Side-chain swaps in a nanobody modelled against a Bacillales post-transcriptional regulator

The starting design was a nanobody (VHH) that sat with all three complementarity-determining regions (CDRs) against helices and loops of its target, a post-transcriptional regulator from Bacillales.

Starting design: EVQLVESGGGLVQPGGSLRLSCAASGFYFYAPSMSWVRQAPGKGLEWVATIDSFDGTIDYVDSVQGRFTISRDNAKKSLYLQMNSLRAEDTAVYYCARAYGDLSVKSLNFDKRGQGTLVTVSS

Target: MDMEGMSTAQLDENIQMMCNSKAEEFRLIGYENVTGKDIWNCVGSRYDKEGEPSLHKLVNDILSLKVTAFMNFMTISAYKGSTFD

Here is the predicted structure of the unmutated complex.
């Protein structure tokens, strides 16, 4: 599947299912409120400098994502957001 | 190098229409959610619309619901905002923005935005 060639607003259903499954894995080990969208945001942010991943690389990156890397991403993203003051 | 370049702004009469474009480069366009935000003269930044990267869900601020349409074309790495039935209060600089992480539609959690394109709606 060519991720660069998609013209729709949504992600491929198979990739969505994998992200949802990874989120469930994290929820089962105690990280409540993790969603497939959160997983996708985490994995996808890696490609800023790498460019478009092959399907194989994308699948591997989702399946191998460790909860510590995910939690670090969530923490850093909160600091990079808007100022609340 | 991550870049977002907005275009399509201009002067328009109330009730008129404009289509804004945002050309993206330097990143995997599928990965982040994409948003439009705006800043009226002398005011703070206001979130306008978001199109989610994961499930394609679209949300708008109440004041533009039914008048504005956000869309994206992943092949062209472009984000669009079709603005219809424009009002004086829509006058602002409009920015294209991307975000990862906590993307609640009203949080303004954006890590990159462009330089903006000015929309002026004369009353």
């Amino acid at each position: 599947m060519d991720m660069e060639g998609m013209s729709t607003a949504q992600l491929d259903e198979n990739i969505q299912m994998m992200c949802n499954s990874k989120a469930e894995e994290f929820r089962l080990i105690g990280y409540e409120n993790v969603t497939g969208k959160d997983i996708w945001n985490c994995v996808g942010s890696r490609y800023d400098k790498e460019g478009e991943p092959s399907l194989h690389k994308l699948v591997n990156d989702i399946l191998s994502l460790k909860v510590t890397a995910f939690m670090n991403f969530m923490t850093i993203s909160a600091y990079k957001g808007s100022t609340f003051d | 190098e991550v870049q977002l370049v907005e275009s399509g702004g201009g002067l328009v009469q109330p009730g008129g229409s404009l289509r804004l474009s945002c050309a993206a480069s330097g990143f995997y366009f599928y990965a982040p959610s994409m948003s439009w935000v705006r800043q009226a003269p002398g005011k703070g930044l206001e979130w306008v619309a978001t199109i989610d990267s994961f499930d394609g869900t679209i949300d708008y601020v109440d004041s533009v619901q039914g008048r504005f349409t956000i869309s994206r074309d992943n092949a062209k790495k472009s984000l669009y905002l079709q603005m219809n039935s424009l009002r004086a209060e829509d006058t602002a600089v409009y920015y294209c923005a991307r975000a990862y992480g906590d993307l609640s539609v009203k949080s303004l959690n954006f890590d990159k935005r462009g330089q903006g394109t000015l929309v002026t709606v004369s009353s």

Residues were numbered sequentially along each chain, not by an antibody scheme. In CDR1, Tyr28 lay against target Met3, Trp40, Tyr47, Glu52 and Pro53. In CDR2, Phe54 nestled among target Leu11, Gln16, Cys19, Gly36, Lys37 and Trp40, while Asp52 formed a salt bridge with target Lys37. In CDR3, Arg98 paired with target Asp48.

Each mutant was made from the best design so far, called the template. All structures and outcomes below were computed, and none was checked by experiment.

(1) Tyr28→Asp/Ala31→Ile/Tyr100→His/Leu103→Gln. Besides Tyr28, this replaced Ala31, which touched target Trp40 and Gly44, Tyr100, which lay on target Ser45 and Phe73, and Leu103, which had no steady partner. The mutant was predicted to bind worse. The pose shifted, and although Ile31 added packing, His100 disengaged and Asp28 touched only the like-charged target Glu52. Lost aromatic packing and charge repulsion were plausible causes.

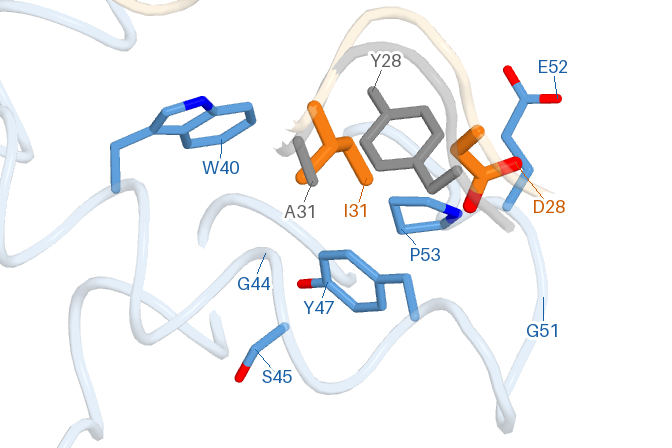
Tyr28→Asp and Ala31→Ile near target Trp40, Tyr47 and Glu52, with old side chains gray, new ones orange and target residues blue. The close-ups each come from a single predicted structure, whose polar contacts are dashed; the description keeps to bonds found in a majority of the models.

(2) Phe27→Asn/Tyr28→Arg/Phe54→Pro. Phe27 had rested on target Asp48, and the other two rings had both touched target Trp40. The predicted loss was large. No reliable pose emerged, but removing three aromatic side chains probably stripped away much of the nonpolar contact.

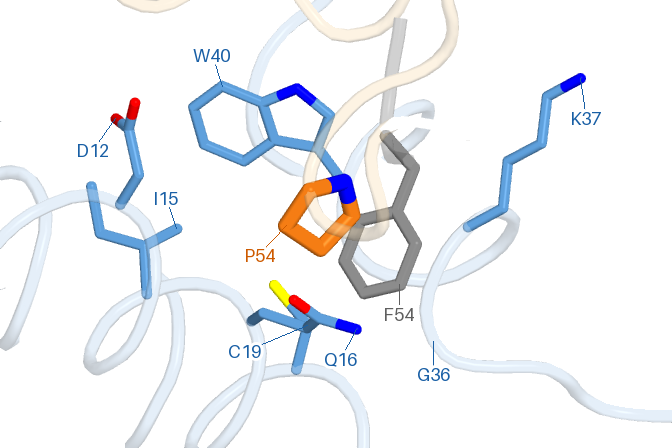
Phe54→Pro near target Gln16, Cys19 and Trp40.

(3) Phe27→Asp/Asp52→Ser/Phe54→Tyr/Asn109→Phe. The old residues had met target Asp48, Lys37, the pocket beside Trp40, and Gly81 and Ser82, respectively. This mutant was expected to be a weaker binder. It could not be placed with confidence; an acid beside target Asp48 and the removal of a salt bridge may both have hurt.

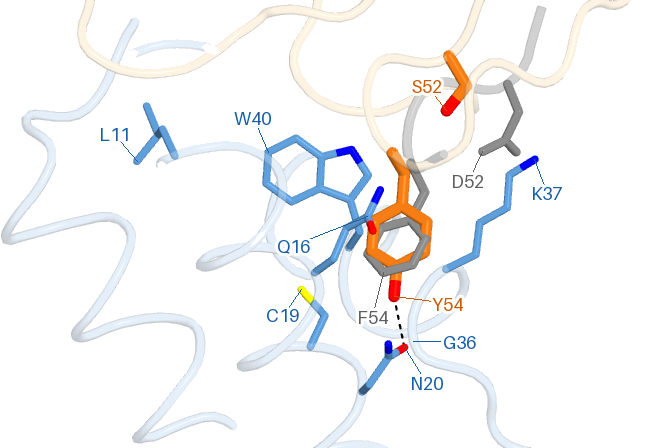
Phe54→Tyr and Asp52→Ser near target Gln16, Lys37 and Trp40.

(4) Tyr30→Arg/Ser33→Asp. In CDR1, Tyr30 had contacted target Met3, Glu4 and Met6, while Ser33 only grazed target Lys37. The modelled interface improved, and the mutant became the template. Arg30 hydrogen-bonded to the backbone of target Gln10 and lay against target Leu11, and Asp33 formed a salt bridge with target Lys37. These additions apparently outweighed a lost hydrogen bond from Ser53 to target Trp40.

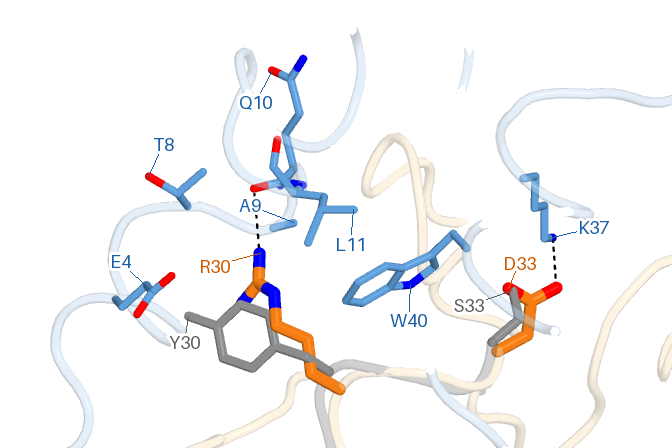
Tyr30→Arg and Ser33→Asp near target Gln10, Leu11 and Lys37.

(5) Arg30→Tyr/Leu103→Pro. Arg30 had engaged target Gln10 and Leu11, and Leu103 had brushed target Ser77 and Gly81. Predicted binding was essentially unchanged, so the template stayed. Tyr30 settled against target Trp40, perhaps compensating for the arginine's contacts. This hinted that Asp33 had mattered more in the preceding gain, although the proline clouded the comparison.

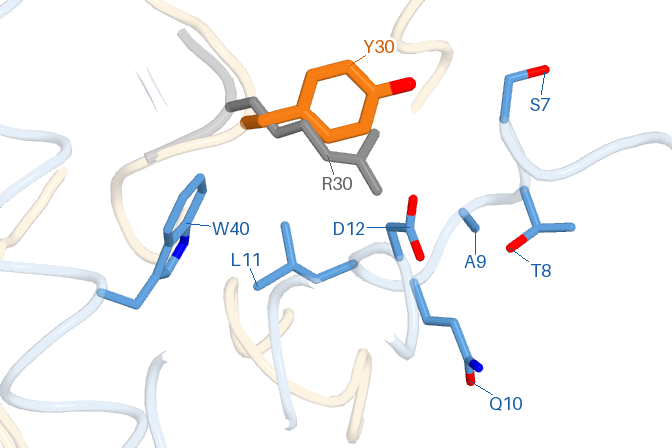
Arg30→Tyr near target Gln10, Leu11 and Trp40.

(6) Phe54→Trp/Asp55→Arg. Phe54 had occupied the pocket beside target Trp40, with Asp55 skimming target Gln10 and Gln16. The result was a predicted gain, and both swaps were carried forward. Trp54 kept the old contacts and also reached target Asn20, Ser53 regained its bond to target Trp40, and Arg55 remained peripheral. Fuller packing by the larger ring was the likelier explanation, though it was not tested alone.

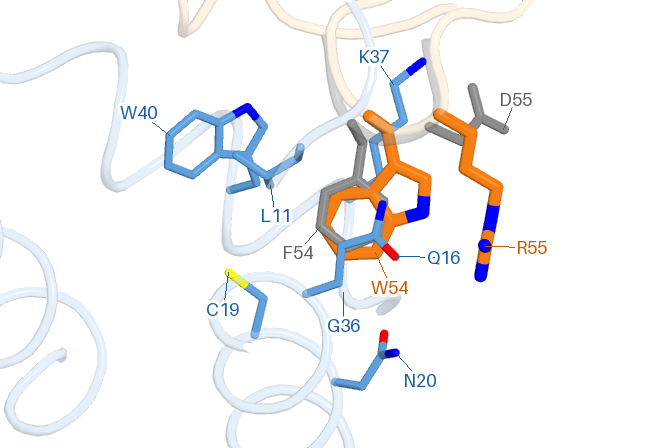
Phe54→Trp and Asp55→Arg near target Gln16, Asn20 and Trp40.

(7) Tyr28→Phe/Ala31→Ser/Val105→Pro. Tyr28 had lain among target Trp40, Tyr47, Glu52 and Pro53, and Ala31 against target Trp40 and Gly44; Val105 had no lasting contact. The predicted effect was negative. Yet Phe28 additionally reached target Met3 and Leu58, and the Ser31 backbone bonded to target Asn41, so the contacts did not explain the loss.

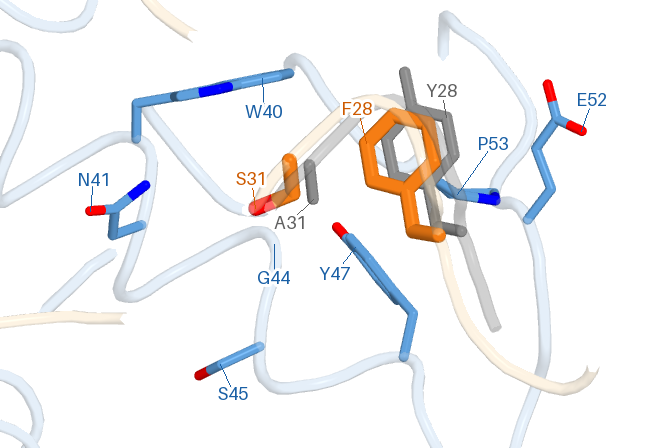
Tyr28→Phe and Ala31→Ser near target Trp40, Asn41 and Tyr47.

(8) Tyr28→Trp/Ser53→Phe/Asp102→Ala. Tyr28 had covered the patch around target Tyr47, Ser53 had hydrogen-bonded to target Trp40, and Asp102 had been unengaged. The modelled interface deteriorated sharply. Trp28 stayed on its patch and Ala102 met target Met74, but Phe53 found no partner, and Arg30 left target Ala9, Gln10 and Leu11 for Asp12. The bulkier rings may have disturbed the fit around target Trp40.

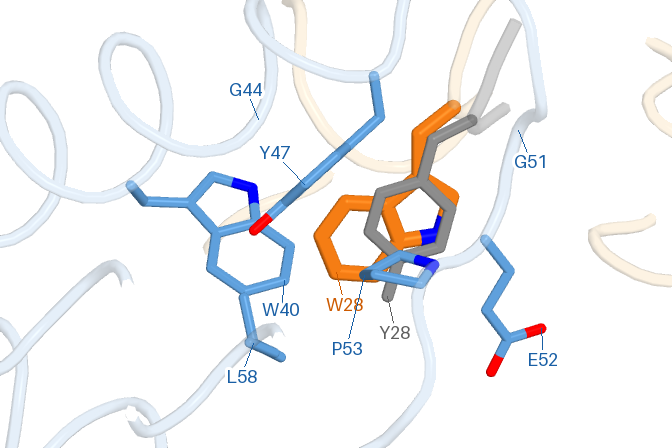
Tyr28→Trp near target Trp40, Tyr47 and Leu58.

(9) Tyr28→His/Asp52→Leu/Tyr100→Gly/Leu108→Ile. Tyr28 had adjoined target Tyr47, Asp52 had paired with target Lys37, Tyr100 had covered target Asn41, Ser45 and Phe73, and Leu108 had grazed target Gly81 and Ser82. The mutant was predicted to bind far worse. No dependable pose was found, possibly because a salt bridge and aromatic packing were removed together.

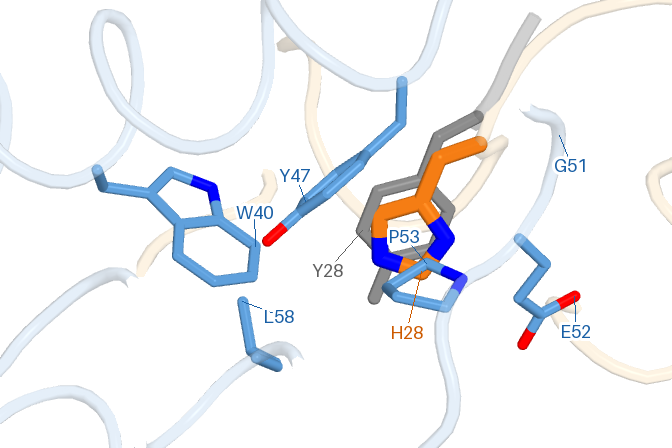
Tyr28→His near target Trp40, Tyr47 and Pro53.

(10) Gly26→Glu/Ile51→Phe/Asp52→Ser/Gly56→Arg. Asp52 had bridged to target Lys37, whereas Gly26 only skirted target Asp48, and Ile51 and Gly56 target Ala9. A predicted loss followed. Ser52 could not keep the bridge, Arg56 and Arg30 both paired with target Asp12, and Trp54 lost its backbone bond to target Leu11. The new charge pairs seemingly did not repay these losses.

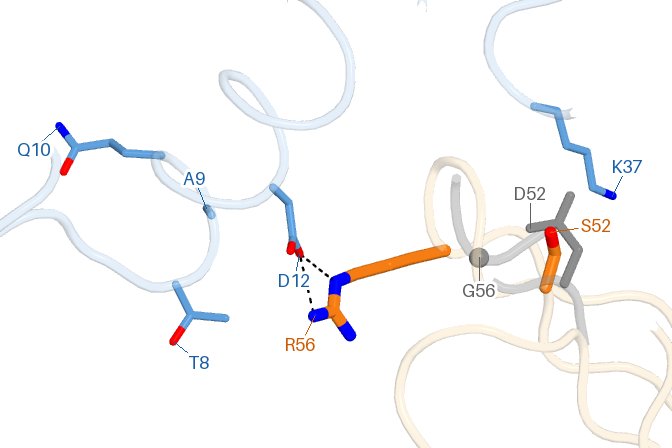
Gly56→Arg and Asp52→Ser near target Ala9, Asp12 and Lys37.

(11) Tyr28→His/Gly56→Ala. Tyr28 had sat against target Trp40 and Tyr47, and Gly56 had lightly touched target Ala9 and Gln10. A much weaker binder was expected. His28 retained the ring contacts, but the pose moved, separating Phe27 from target Asp48 and breaking the Arg30 bonds to target Ala9 and Gln10. Either the more polar ring or the loss of glycine's compactness and flexibility could have been responsible.

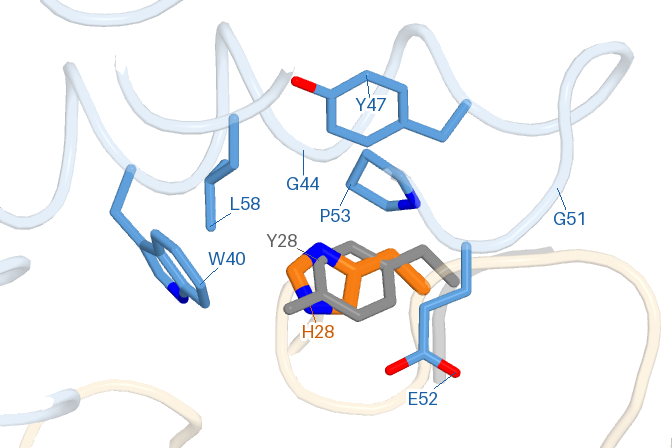
Tyr28→His near target Tyr47, Glu52 and Leu58.

(12) Tyr28→Ile/Tyr100→Arg/Gly101→Ser/Phe110→Met. The tyrosines had packed around target Tyr47 and Ser45, respectively, while Gly101 had bordered target Asn41, and Phe110 the target's C-terminal tail. The predicted effect was strongly negative. The pose was too uncertain to read, but a branched or charged side chain may have substituted poorly for a flat ring.

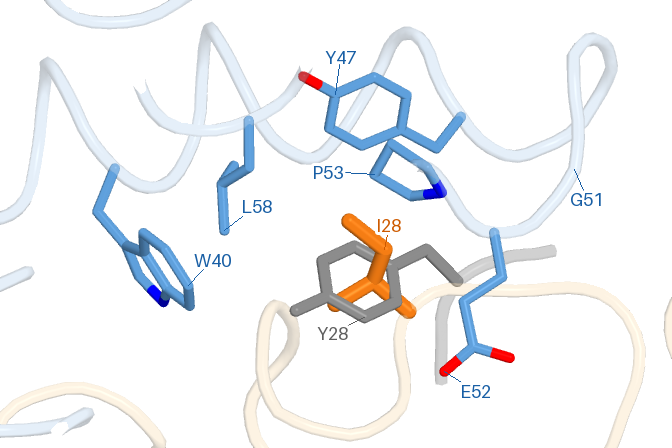
Tyr28→Ile near target Trp40, Tyr47 and Pro53.

(13) Tyr28→Phe/Arg30→Tyr/Ala31→Trp/Asp52→Leu. Tyr28 and Ala31 had contacted target Trp40, Arg30 the target loop from Ala9 to Leu11, and Asp52 target Lys37. The modelled interface deteriorated greatly. In a shifted pose, Tyr30 and Trp31 lay on target Trp40 while Phe28 left it, and Trp54 lost its backbone bond to target Leu11. Crowding in CDR1 and the missing Asp52 salt bridge were likely contributors.

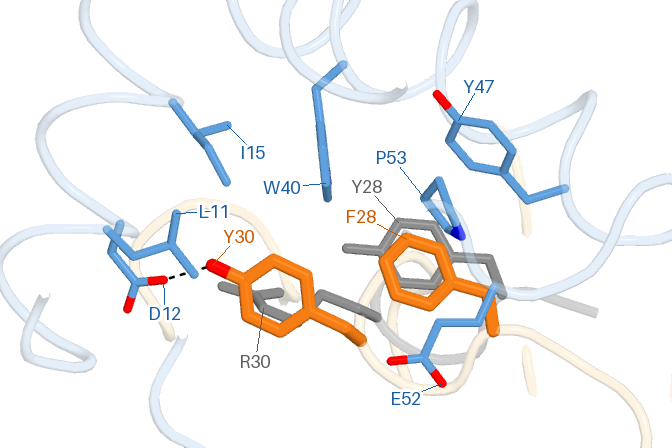
Tyr28→Phe and Arg30→Tyr near target Asp12, Trp40 and Tyr47.

(14) Tyr28→Phe/Ala31→Ser/Ala99→Ser/Gly101→Asn. Tyr28 had lain by target Tyr47 and Ala31 on target Gly44; Ala99 had no stable contact, and Gly101 just reached target Asn41. The mutant was predicted to bind better and became the template. Phe28 added target Leu58, Ser31 hydrogen-bonded to the backbone of target Gly44, Asn101 met target Ser77, and the Tyr100 backbone bonded to target Asn41. Because mutant 7 had carried the same CDR1 swaps, the difference pointed to the accompanying CDR3 swaps.

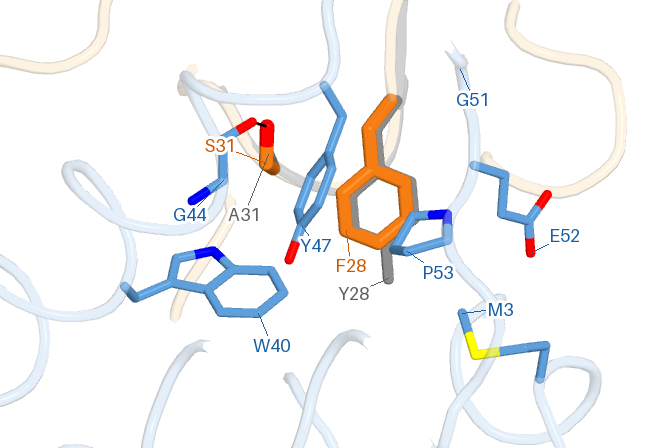
Tyr28→Phe and Ala31→Ser near target Trp40, Gly44 and Tyr47.

(15) Arg55→Asp/Leu103→Asp/Val105→Pro. Arg55 had brushed target Ala9, Gln10 and Gln16, and neither CDR3 residue had a steady partner. The predicted effect was positive, and all three swaps entered the template. None made a firm contact, but Ala97 now lay on target Phe84 and the Leu108 backbone bonded to target Ser82, while Asp102 lost a salt bridge with target Lys37. An indirect effect on CDR3 shape was possible. Pro105, also present in mutant 7, evidently did not always bring a loss.

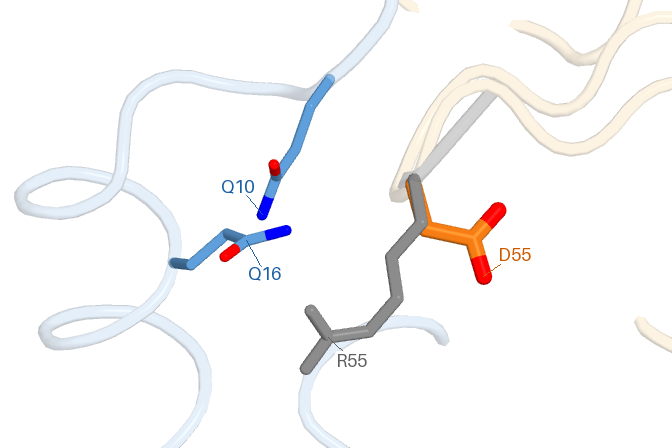
Arg55→Asp near target Gln10 and Gln16.

(16) Asp33→Ser/Thr57→Ser/Asp102→Leu/Leu108→Gly. Asp33 had paired with target Lys37, Thr57 had been free, Asp102 had sat near the like-charged target Asp38, and Leu108 had bonded to target Ser82. This was expected to be a weaker binder. Leu102 packed against target Lys37, Asp38 and Asn41, but the Asp33 bridge disappeared, as did several links to the target's tail. Those losses probably exceeded any relief from repulsion.

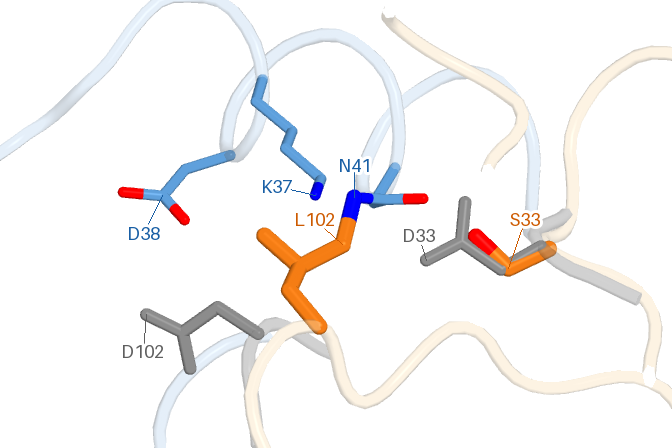
Asp102→Leu and Asp33→Ser near target Lys37, Asp38 and Asn41.

(17) Asp52→Glu/Ser53→Ile/Asn101→Asp. The old residues had contacted target Lys37, Trp40 and, faintly, Asn41. There was a large predicted loss. Glu52 preserved the salt bridge, but Ile53 contacted target Gln10 and Leu11 in place of Trp40, and Phe27 and Arg30 both lost packing. As in mutant 8, position 53 may have needed a small polar side chain.

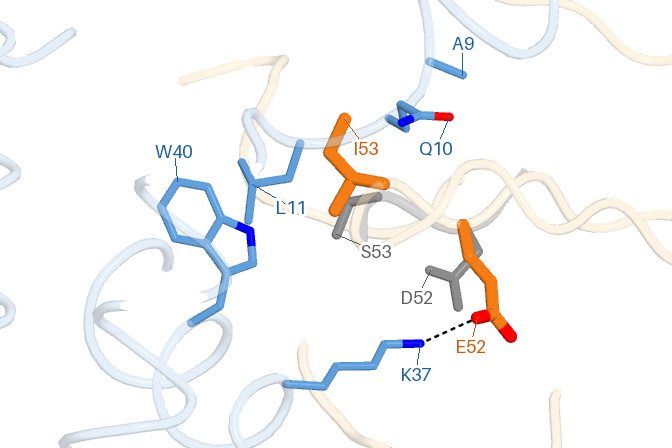
Ser53→Ile and Asp52→Glu near target Gln10, Lys37 and Trp40.

(18) Arg30→Ser/Asp102→Gly/Asn109→Asp. Arg30 had held target Met6, Ala9, Gln10 and Leu11, Asp102 had neighboured target Asp38, and Asn109 had skimmed target Ser77, Lys80 and Gly81. The mutant was predicted to bind much worse. Ser30 bonded to target Trp40 through its backbone, while Ser53 lost its own bond there. Serine was probably too short to replace the packing that arginine or tyrosine had supplied, though the CDR3 swaps could have contributed.

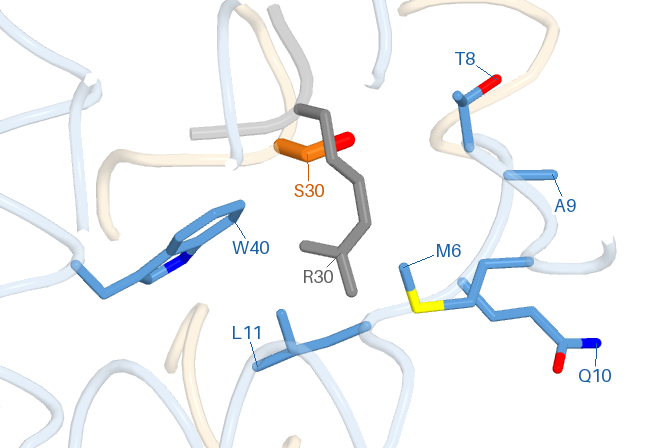
Arg30→Ser near target Ala9, Gln10, Leu11 and Trp40.

(19) Gly26→Ala/Arg98→Tyr/Asp111→Gly. Gly26 had grazed target Tyr47 and Asp48, Arg98 had bridged to target Asp48, and Asp111, though near that same acid, had bridged to target Lys80. The modelled interface deteriorated markedly. Ala26 stayed marginal, Tyr98 packed against and hydrogen-bonded to target Asp48, and Gly111 lost contact. Removal of the charge pairs was the most plausible cause.

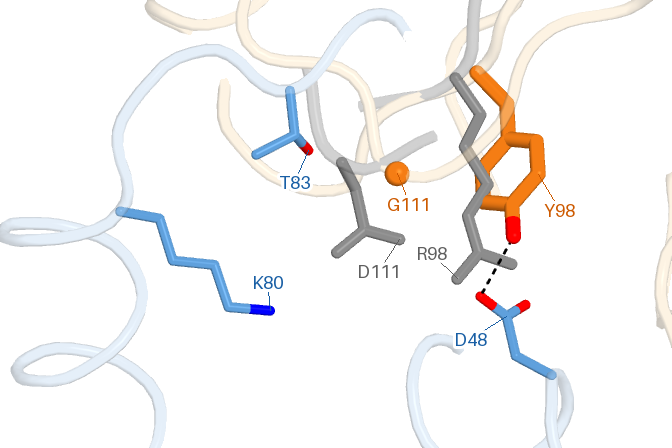
Arg98→Tyr and Asp111→Gly near target Asp48, Lys80 and Thr83.

The best design was mutant 15, which had a confidently modelled interface and was predicted to bind far better than the start. It carried Tyr28→Phe/Tyr30→Arg/Ala31→Ser/Ser33→Asp/Phe54→Trp/Ala99→Ser/Gly101→Asn/Leu103→Asp/Val105→Pro, with position 55 restored to aspartate.

Final design: EVQLVESGGGLVQPGGSLRLSCAASGFFFRSPDMSWVRQAPGKGLEWVATIDSWDGTIDYVDSVQGRFTISRDNAKKSLYLQMNSLRAEDTAVYYCARSYNDDSPKSLNFDKRGQGTLVTVSS

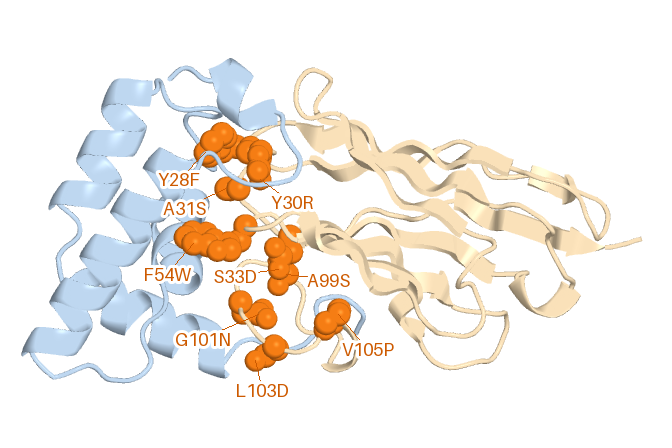
The final complex, with the target pale blue, the binder pale orange and side chains that differ from the start as orange spheres.

Because swaps always came in groups, preferences at single positions remained inferences. The predictions favored aromatic anchors around target Trp40: Phe or Tyr at binder position 28, against target Tyr47 and Pro53, and Trp at 54, in the pocket lined by target Leu11, Gln16 and Cys19. Nearby, they favored small residues at binder positions 31 (Ser or Ala), 53 (Ser) and 56 (Gly), and a long side chain, Arg or possibly Tyr, at 30.

Around this core, the predictions favored complementary charges: Asp33 and Asp52 for target Lys37, Arg98 for target Asp48, and Asp111 for target Lys80. Binder Phe27 and Tyr100 supplied further packing, and framework and CDR3 residues enclosed target Phe84. They disfavored mutants that put a charged, aliphatic, more polar or larger residue at binder position 28, added bulk at 31, 53 or 56, stripped the rings from 27, 54 or 100, or gave up those salt bridges.